# Minibinder mutations at a Geoglobus thioredoxin surface

A proline, the first in the Cys-Pro-Pro-Cys motif of Geoglobus thioredoxin, was the landmark of this site. The starting minibinder laid its β-sheet across that ring and the helix that follows.

Target sequence: MGLMDRLFRRGENAAGRPISVDHSSFDEILKSSRYAVVDFWGKNCPPCEAMEPILKKLAREYEGEVIFLKVNAASSQEISRRFRVKSVPAFLFFENGRLKGRRVGAMSYEAFKKWVESMMS

Starting binder: QSFVEKLKAAKTKEEKIAVVKDLIEEIRKDDPEKVSDYLKSNGYKVLITKDDDGNYVVWIQAPDGTQYLLREEGDKIRIRAFPKYPFNQ

Co-folded model of the target and the binder:
Amino acid sequence: MGLMDRLFRRGENAAGRPISVDHSSFDEILKSSRYAVVDFWGKNCPPCEAMEPILKKLAREYEGEVIFLKVNAASSQEISRRFRVKSVPAFLFFENGRLKGRRVGAMSYEAFKKWVESMMS
Amino acid sequence: QSFVEKLKAAKTKEEKIAVVKDLIEEIRKDDPEKVSDYLKSNGYKVLITKDDDGNYVVWIQAPDGTQYLLREEGDKIRIRAFPKYPFNQ
């Protein structure tokens, strides 16, 4: 079962958990999703690790509405260069496949949720 | 002696880790938001959160750039110390 099938089978619009992606699936998912948050992370990145519980909670809360993607910034350098991601963690918000906003650095759950809501309105 | 004063006085990595280990107890005793505000007012970057099991996951970055990641695992606290991460400004 492929990634797109897992994300969209039987009425699912978003997975309810963060999904790891690379160049092979990144653009397809963004074009197929109304709202997406892309988490750029890296190895040996303490604030990235601290964001994990926050992103899991948000992905669950926005299941069917906002898809949460994870991109390893170092191993997906072409994506990182395309969006000028120079430090991690970085978060990009896409609406209908178009970059609408970004935040760099760790955020609290409340700050992140407020940002997502502002991007959706 | 406050956490910030103790951390400033600590000279070795091991001494700093020992001071940071006590931070979880301060978070448990006080409102996590108050602990976070205190640290930020002293030039620290900080994120205090919980995982699905209710365990604290805490990241701080001291003004000298040293980072600490504290993770509760039941009754245990694991602490890792890091220099500045290459992708983190």

All structures and outcomes here were computed, and none was tested experimentally. Each mutant was made from the current lead, initially the starting binder, and its mutations were kept only if predicted affinity rose.

## 1. T49K and K50S

Binder Thr49 rested on target Pro53 and Ile54, while its neighbour Lys50 grazed Pro53. Predicted affinity was much lower, and no reliable pose emerged. A long, charged lysine may have suited this nonpolar patch poorly, although neither mutation was tested alone.

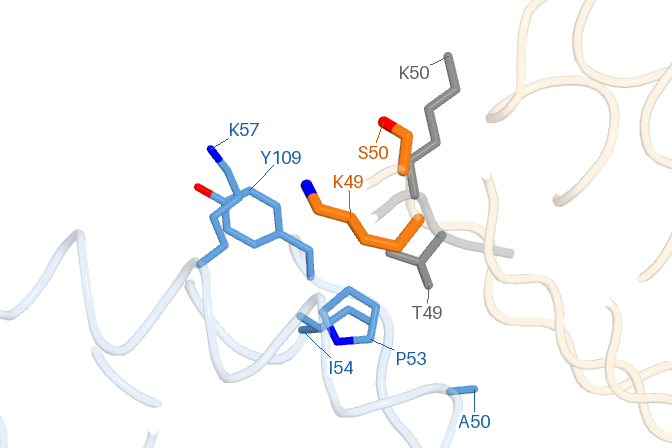
T49K and K50S near target Pro53 and Ile54, with old side chains gray, new ones orange and target residues blue. Here and below, any dashes link polar atoms that lie close in one sampled model; some don't hold up in repeat predictions, and the text doesn't count them.

## 2. L69F and N88V

Binder Leu69 lay against target Pro46 and Glu49, and binder Asn88 brushed target Val88. The mutant had lower predicted affinity. Its placement was uncertain, but a rigid phenyl ring might have crowded the space leucine filled.

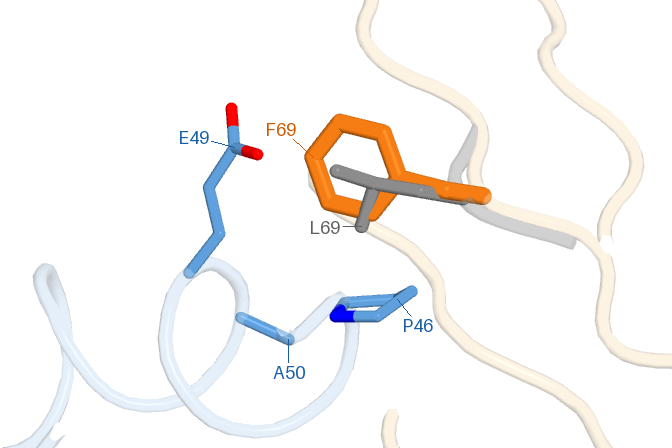
L69F beside target Pro46, Glu49 and Ala50.

## 3. D52P, R80L and N88F

Binder Asp52 formed salt bridges with target Lys56 and Arg60, as did binder Arg80 with target Glu49. Asn88 skimmed target Val88. Predicted affinity fell sharply. No dependable complex was modelled, plausibly because both charged anchors were gone.

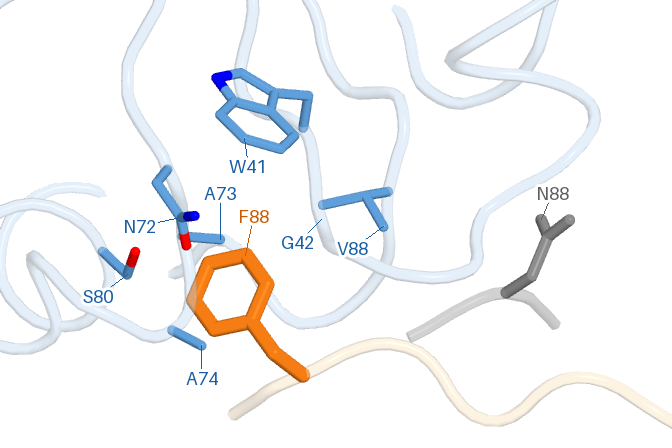
N88F near target Trp41 and Val88, with the mutant laid onto the earlier pose.

## 4. D52S, W59L and F82I

Asp52 paired with target Lys56 and Arg60, Trp59 covered target Pro46, Pro47 and Ala106, and Phe82 met target Pro46. Replacing all three lowered predicted affinity and left the pose unresolved. Aromatic faces stack well on proline rings, so losing them may have hurt, as may losing the charge.

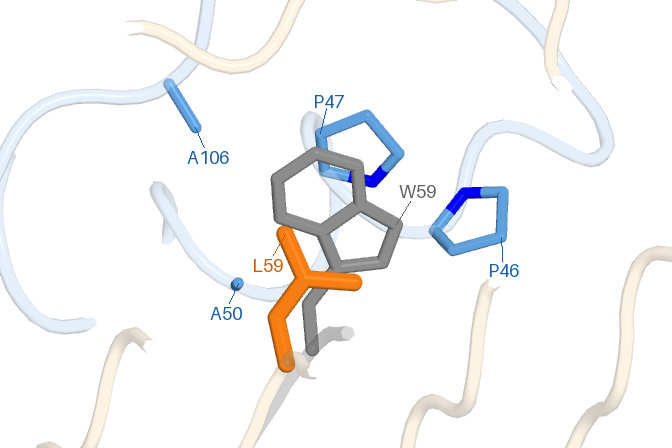
W59L beside target Pro46, Pro47 and Ala106.

## 5. R28K, V35E and K45T

Binder Arg28, Val35 and Lys45 had no consistent contact with the target. Predicted affinity was much higher, and this mutant became the current lead.

The new Glu35 lay against target Tyr109 and formed a salt bridge with target Lys57, while the other two positions still lacked steady contacts. Elsewhere, binder Ser36 reached target Ile54 and hydrogen-bonded to the backbone of target Tyr109, and binder Thr49 bonded to that of target Ala50. Binder Leu47 lost target Ile54 and Ser108, and binder Val57 lost target Pro53. The added charge pair may have helped reseat the sheet, though its effect was not isolated.

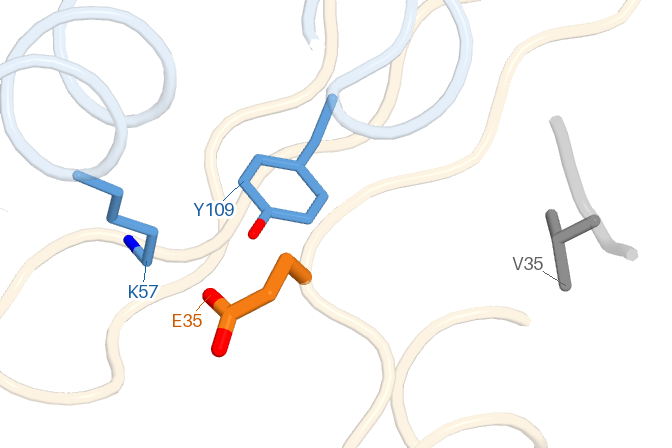
V35E beside target Lys57 and Tyr109, with the old binder laid onto the new pose.

## 6. L47G and F87Y

Leu47 sat on target Ala50 and Met51, and Phe87 on target Val88. A large drop in predicted affinity followed, with no trustworthy pose. Glycine could have both emptied a hydrophobic contact and loosened the strand.

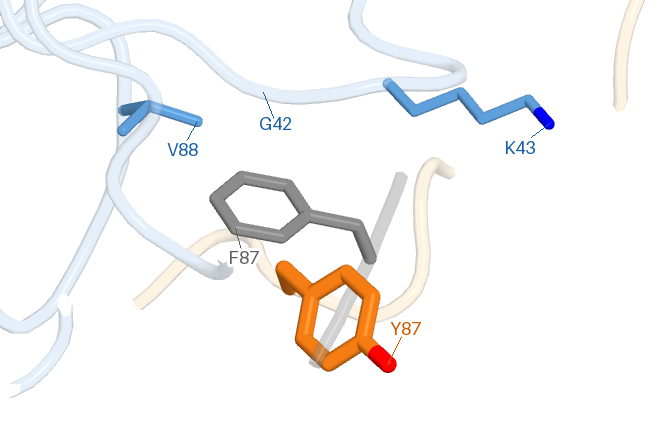
F87Y near target Lys43 and Val88, with the mutant laid onto the earlier pose.

## 7. D52E, W59Y and R80K

Binder Asp52 and Arg80 paired with target Arg60 and Glu49 respectively, while Trp59 spanned target Pro46, Pro47 and Ala106. Predicted affinity came out far lower. The binder could not be placed confidently, suggesting that reach and shape mattered even with charge and aromaticity preserved.

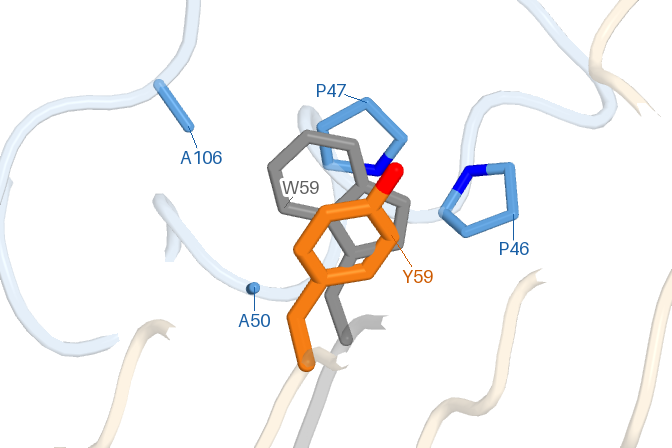
W59Y beside target Pro46, Pro47 and Ala106.

## 8. Y38F, N42G and P86L

Tyr38 touched target Ala106 and Ser108. Binder Asn42 had no steady partner, and Pro86 grazed target Lys43, Asn44 and Pro46. With higher predicted affinity, this mutant took over as the current lead.

Phe38 kept only target Ala106, Leu86 brushed target Asn44, and Gly42 gained no partner. These contacts did not explain the improvement.

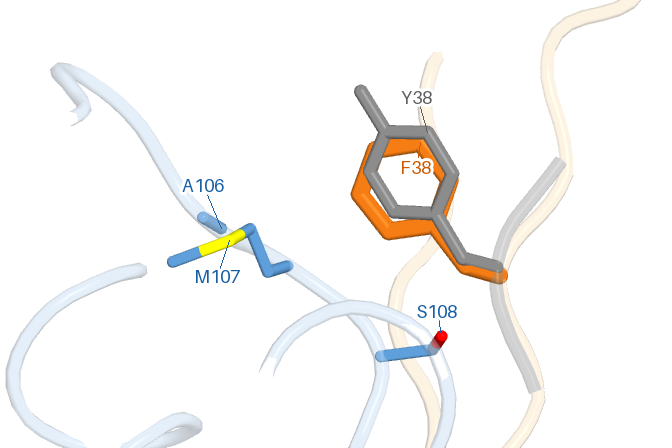
Y38F beside target Ala106, Met107 and Ser108.

## 9. S36K, F38T and T49W

Ser36 hydrogen-bonded to target Glu110 and the Tyr109 backbone, and Phe38 touched target Ala106. Thr49 bonded to the target's Ala50 backbone while contacting its Pro53 and Ile54. The mutations sent predicted affinity much lower. No clear pose remained, perhaps because bulky side chains replaced two small hydroxyl-bearing ones where the proteins approached closely.

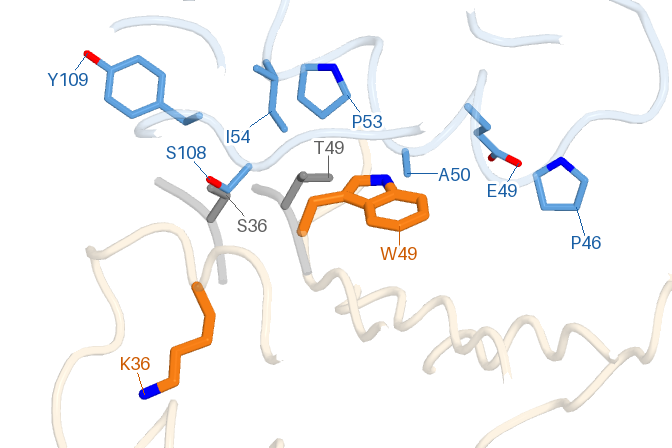
T49W and S36K near target Ala50, Pro53, Ile54 and Tyr109.

## 10. S36D, F38H and F82H

Ser36 bonded to target Tyr109 and Glu110, while binder Phe38 and Phe82 leaned on target Ala106 and on target Asn44 and Pro46, respectively. Predicted affinity dropped steeply, and the arrangement became uncertain. Aspartate may have repelled target Glu110, and histidines offered more polar rings to largely nonpolar partners.

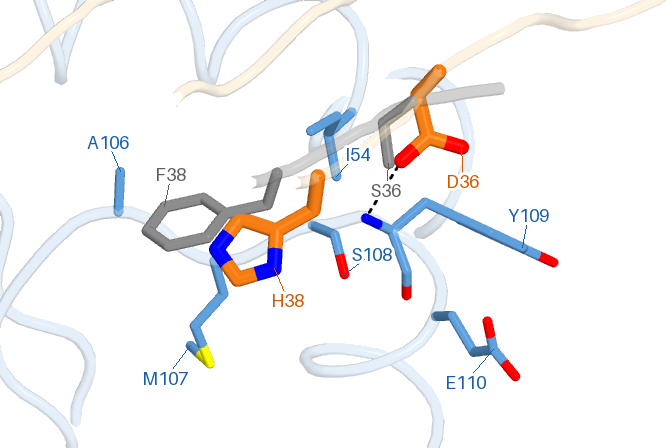
S36D and F38H near target Ala106, Tyr109 and Glu110.

## 11. E35Q, D52K and L69Y

Binder Glu35 and Asp52 made salt bridges to target Lys57 and Arg60 respectively, and Leu69 contacted target Pro46 and Glu49. The result was far lower predicted affinity, without a convincing pose. Neutralizing one acid and reversing the other probably spoiled the charge match, and tyrosine may have added crowding.

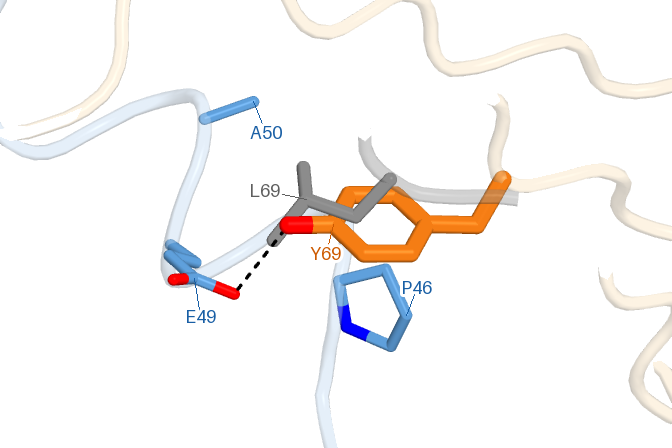
L69Y beside target Pro46, Glu49 and Ala50.

## 12. L69V and Q89A

Leu69 reached both Pro46 and Glu49 on the target, whereas Gln89 only skimmed target Lys86 and Ser87. Predicted affinity was lower. Val69 kept target Pro46 but lost Glu49, and Ala89 grazed only target Ser87. Valine was possibly too short to span both partners.

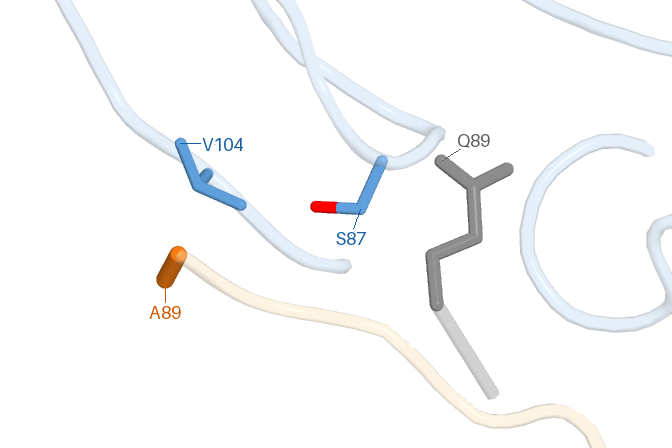
Q89A near target Ser87 and Val104, with the old binder laid onto the new pose.

## 13. L47T, K50I and W59I

Leu47 contacted target Ala50 and Met51, Lys50 brushed target Pro53, and Trp59 covered target Pro46, Pro47 and Ala106. This mutant fell far below the current lead in predicted affinity. Its pose was unreliable, but shrinking two central side chains likely reduced hydrophobic coverage.

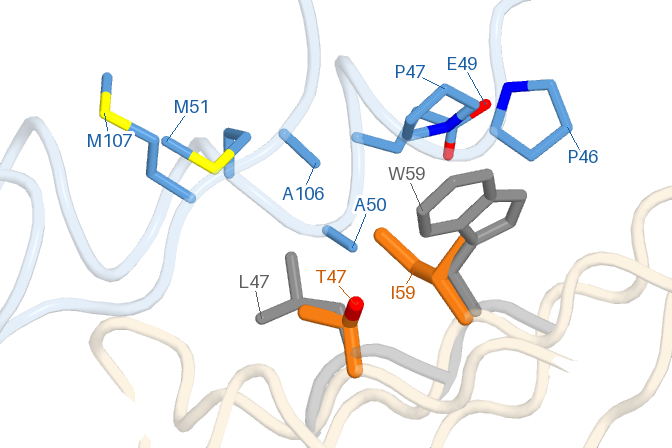
L47T and W59I near target Pro47, Ala50 and Met51, with the mutant laid onto the earlier pose.

## 14. V57I and K84N

Binder Val57 touched target Ala50, and binder Lys84 had no lasting contact. Predicted affinity was higher, so both mutations entered the current lead.

Ile57 kept target Ala50 and also reached Pro53, while binder Asn84 still had no steady partner. Isoleucine's extra carbon plausibly filled a small gap while preserving the β-branching that strands favor, though K84N may also have contributed.

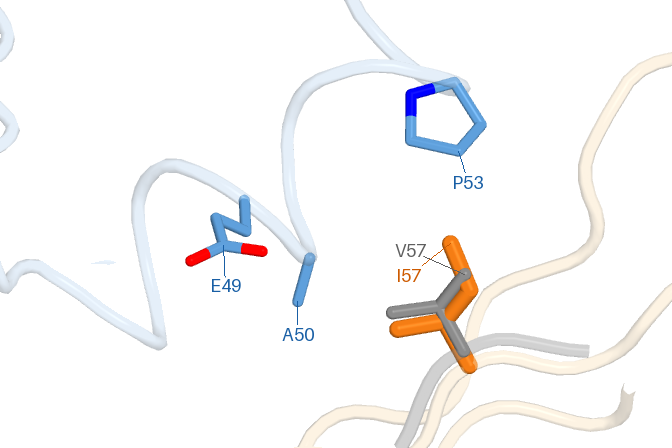
V57I beside target Glu49, Ala50 and Pro53.

## 15. E35V, L47V and R80T

Glu35 engaged target Lys57 and Tyr109, Leu47 met target Ala50 and Met51, and Arg80 paired with target Glu49. Much lower predicted affinity resulted, with no settled pose. Removing two salt bridges while shortening a hydrophobic side chain could account for it.

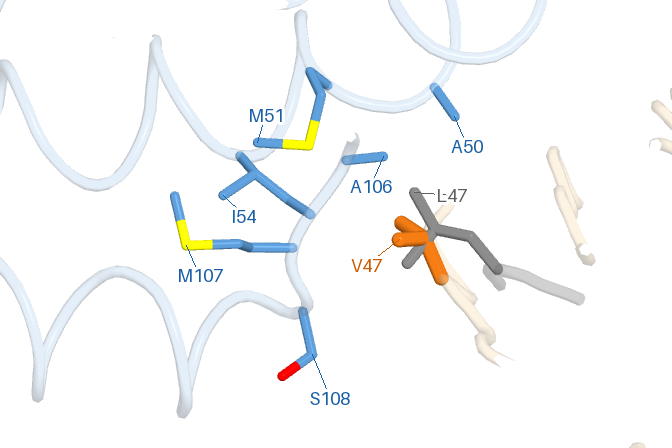
L47V near target Ala50, Met51 and Ile54.

## 16. E35D, Q67R and L69I

Glu35 paired with target Lys57. Binder Gln67 and Leu69 both touched target Pro46, and the leucine also met target Glu49. Predicted affinity was far lower, and the new contacts could not be assigned. Aspartate's shorter reach, arginine's bulk and charge, or isoleucine's different branching might each have disturbed the fit.

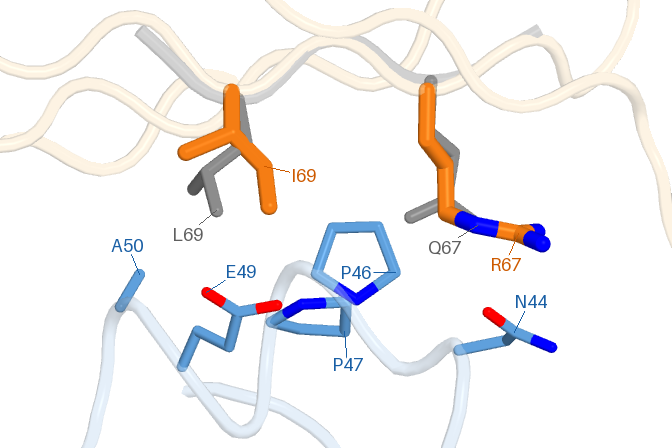
Q67R and L69I near target Pro46 and Glu49, with the mutant laid onto the earlier pose.

## What the predictions favored

Mutant 14 was the best overall, with much higher predicted affinity than the start and a confidently modelled interface. It carried R28K, V35E, Y38F, N42G, K45T, V57I, K84N and P86L.

Final binder: QSFVEKLKAAKTKEEKIAVVKDLIEEIKKDDPEKESDFLKSGGYTVLITKDDDGNYIVWIQAPDGTQYLLREEGDKIRIRAFPNYLFNQ

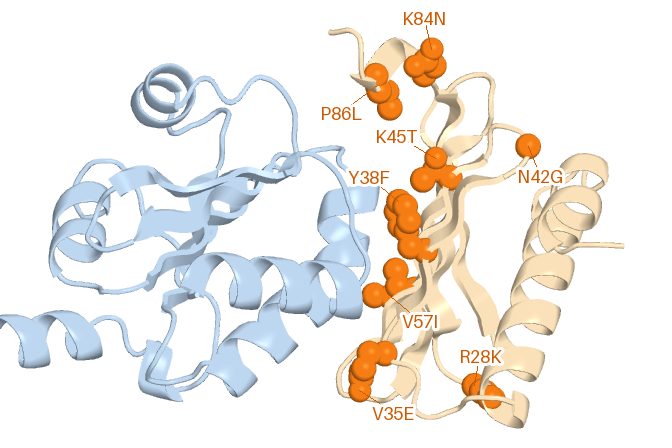
The final complex, with the target pale blue, the binder pale orange and side chains differing from the start as orange spheres.

Because mutations always came in groups, preferences at single positions remained inferences. The predictions favored enclosing target Pro46 with the binder's aromatic Trp59, Phe82 and Phe87, alongside Leu69 and Gln67. They also favored medium-sized aliphatic side chains, binder Leu47 and Ile57, over target Ala50, Met51 and Pro53, and an aromatic ring at binder position 38 against target Ala106.

Around that core, small hydroxyl-bearing residues at binder positions 36 and 49 bonded to the target backbone. Complementary charges completed the interface: binder Glu35 faced target Lys57, binder Asp52 faced target Arg60, and binder Arg71 and Arg80 faced target Glu49.

The predictions disfavored combinations that shrank binder Leu47 or Trp59, enlarged Ser36 or Thr49, replaced Leu69, or altered the salt-bridging side chains, even when their charge was kept.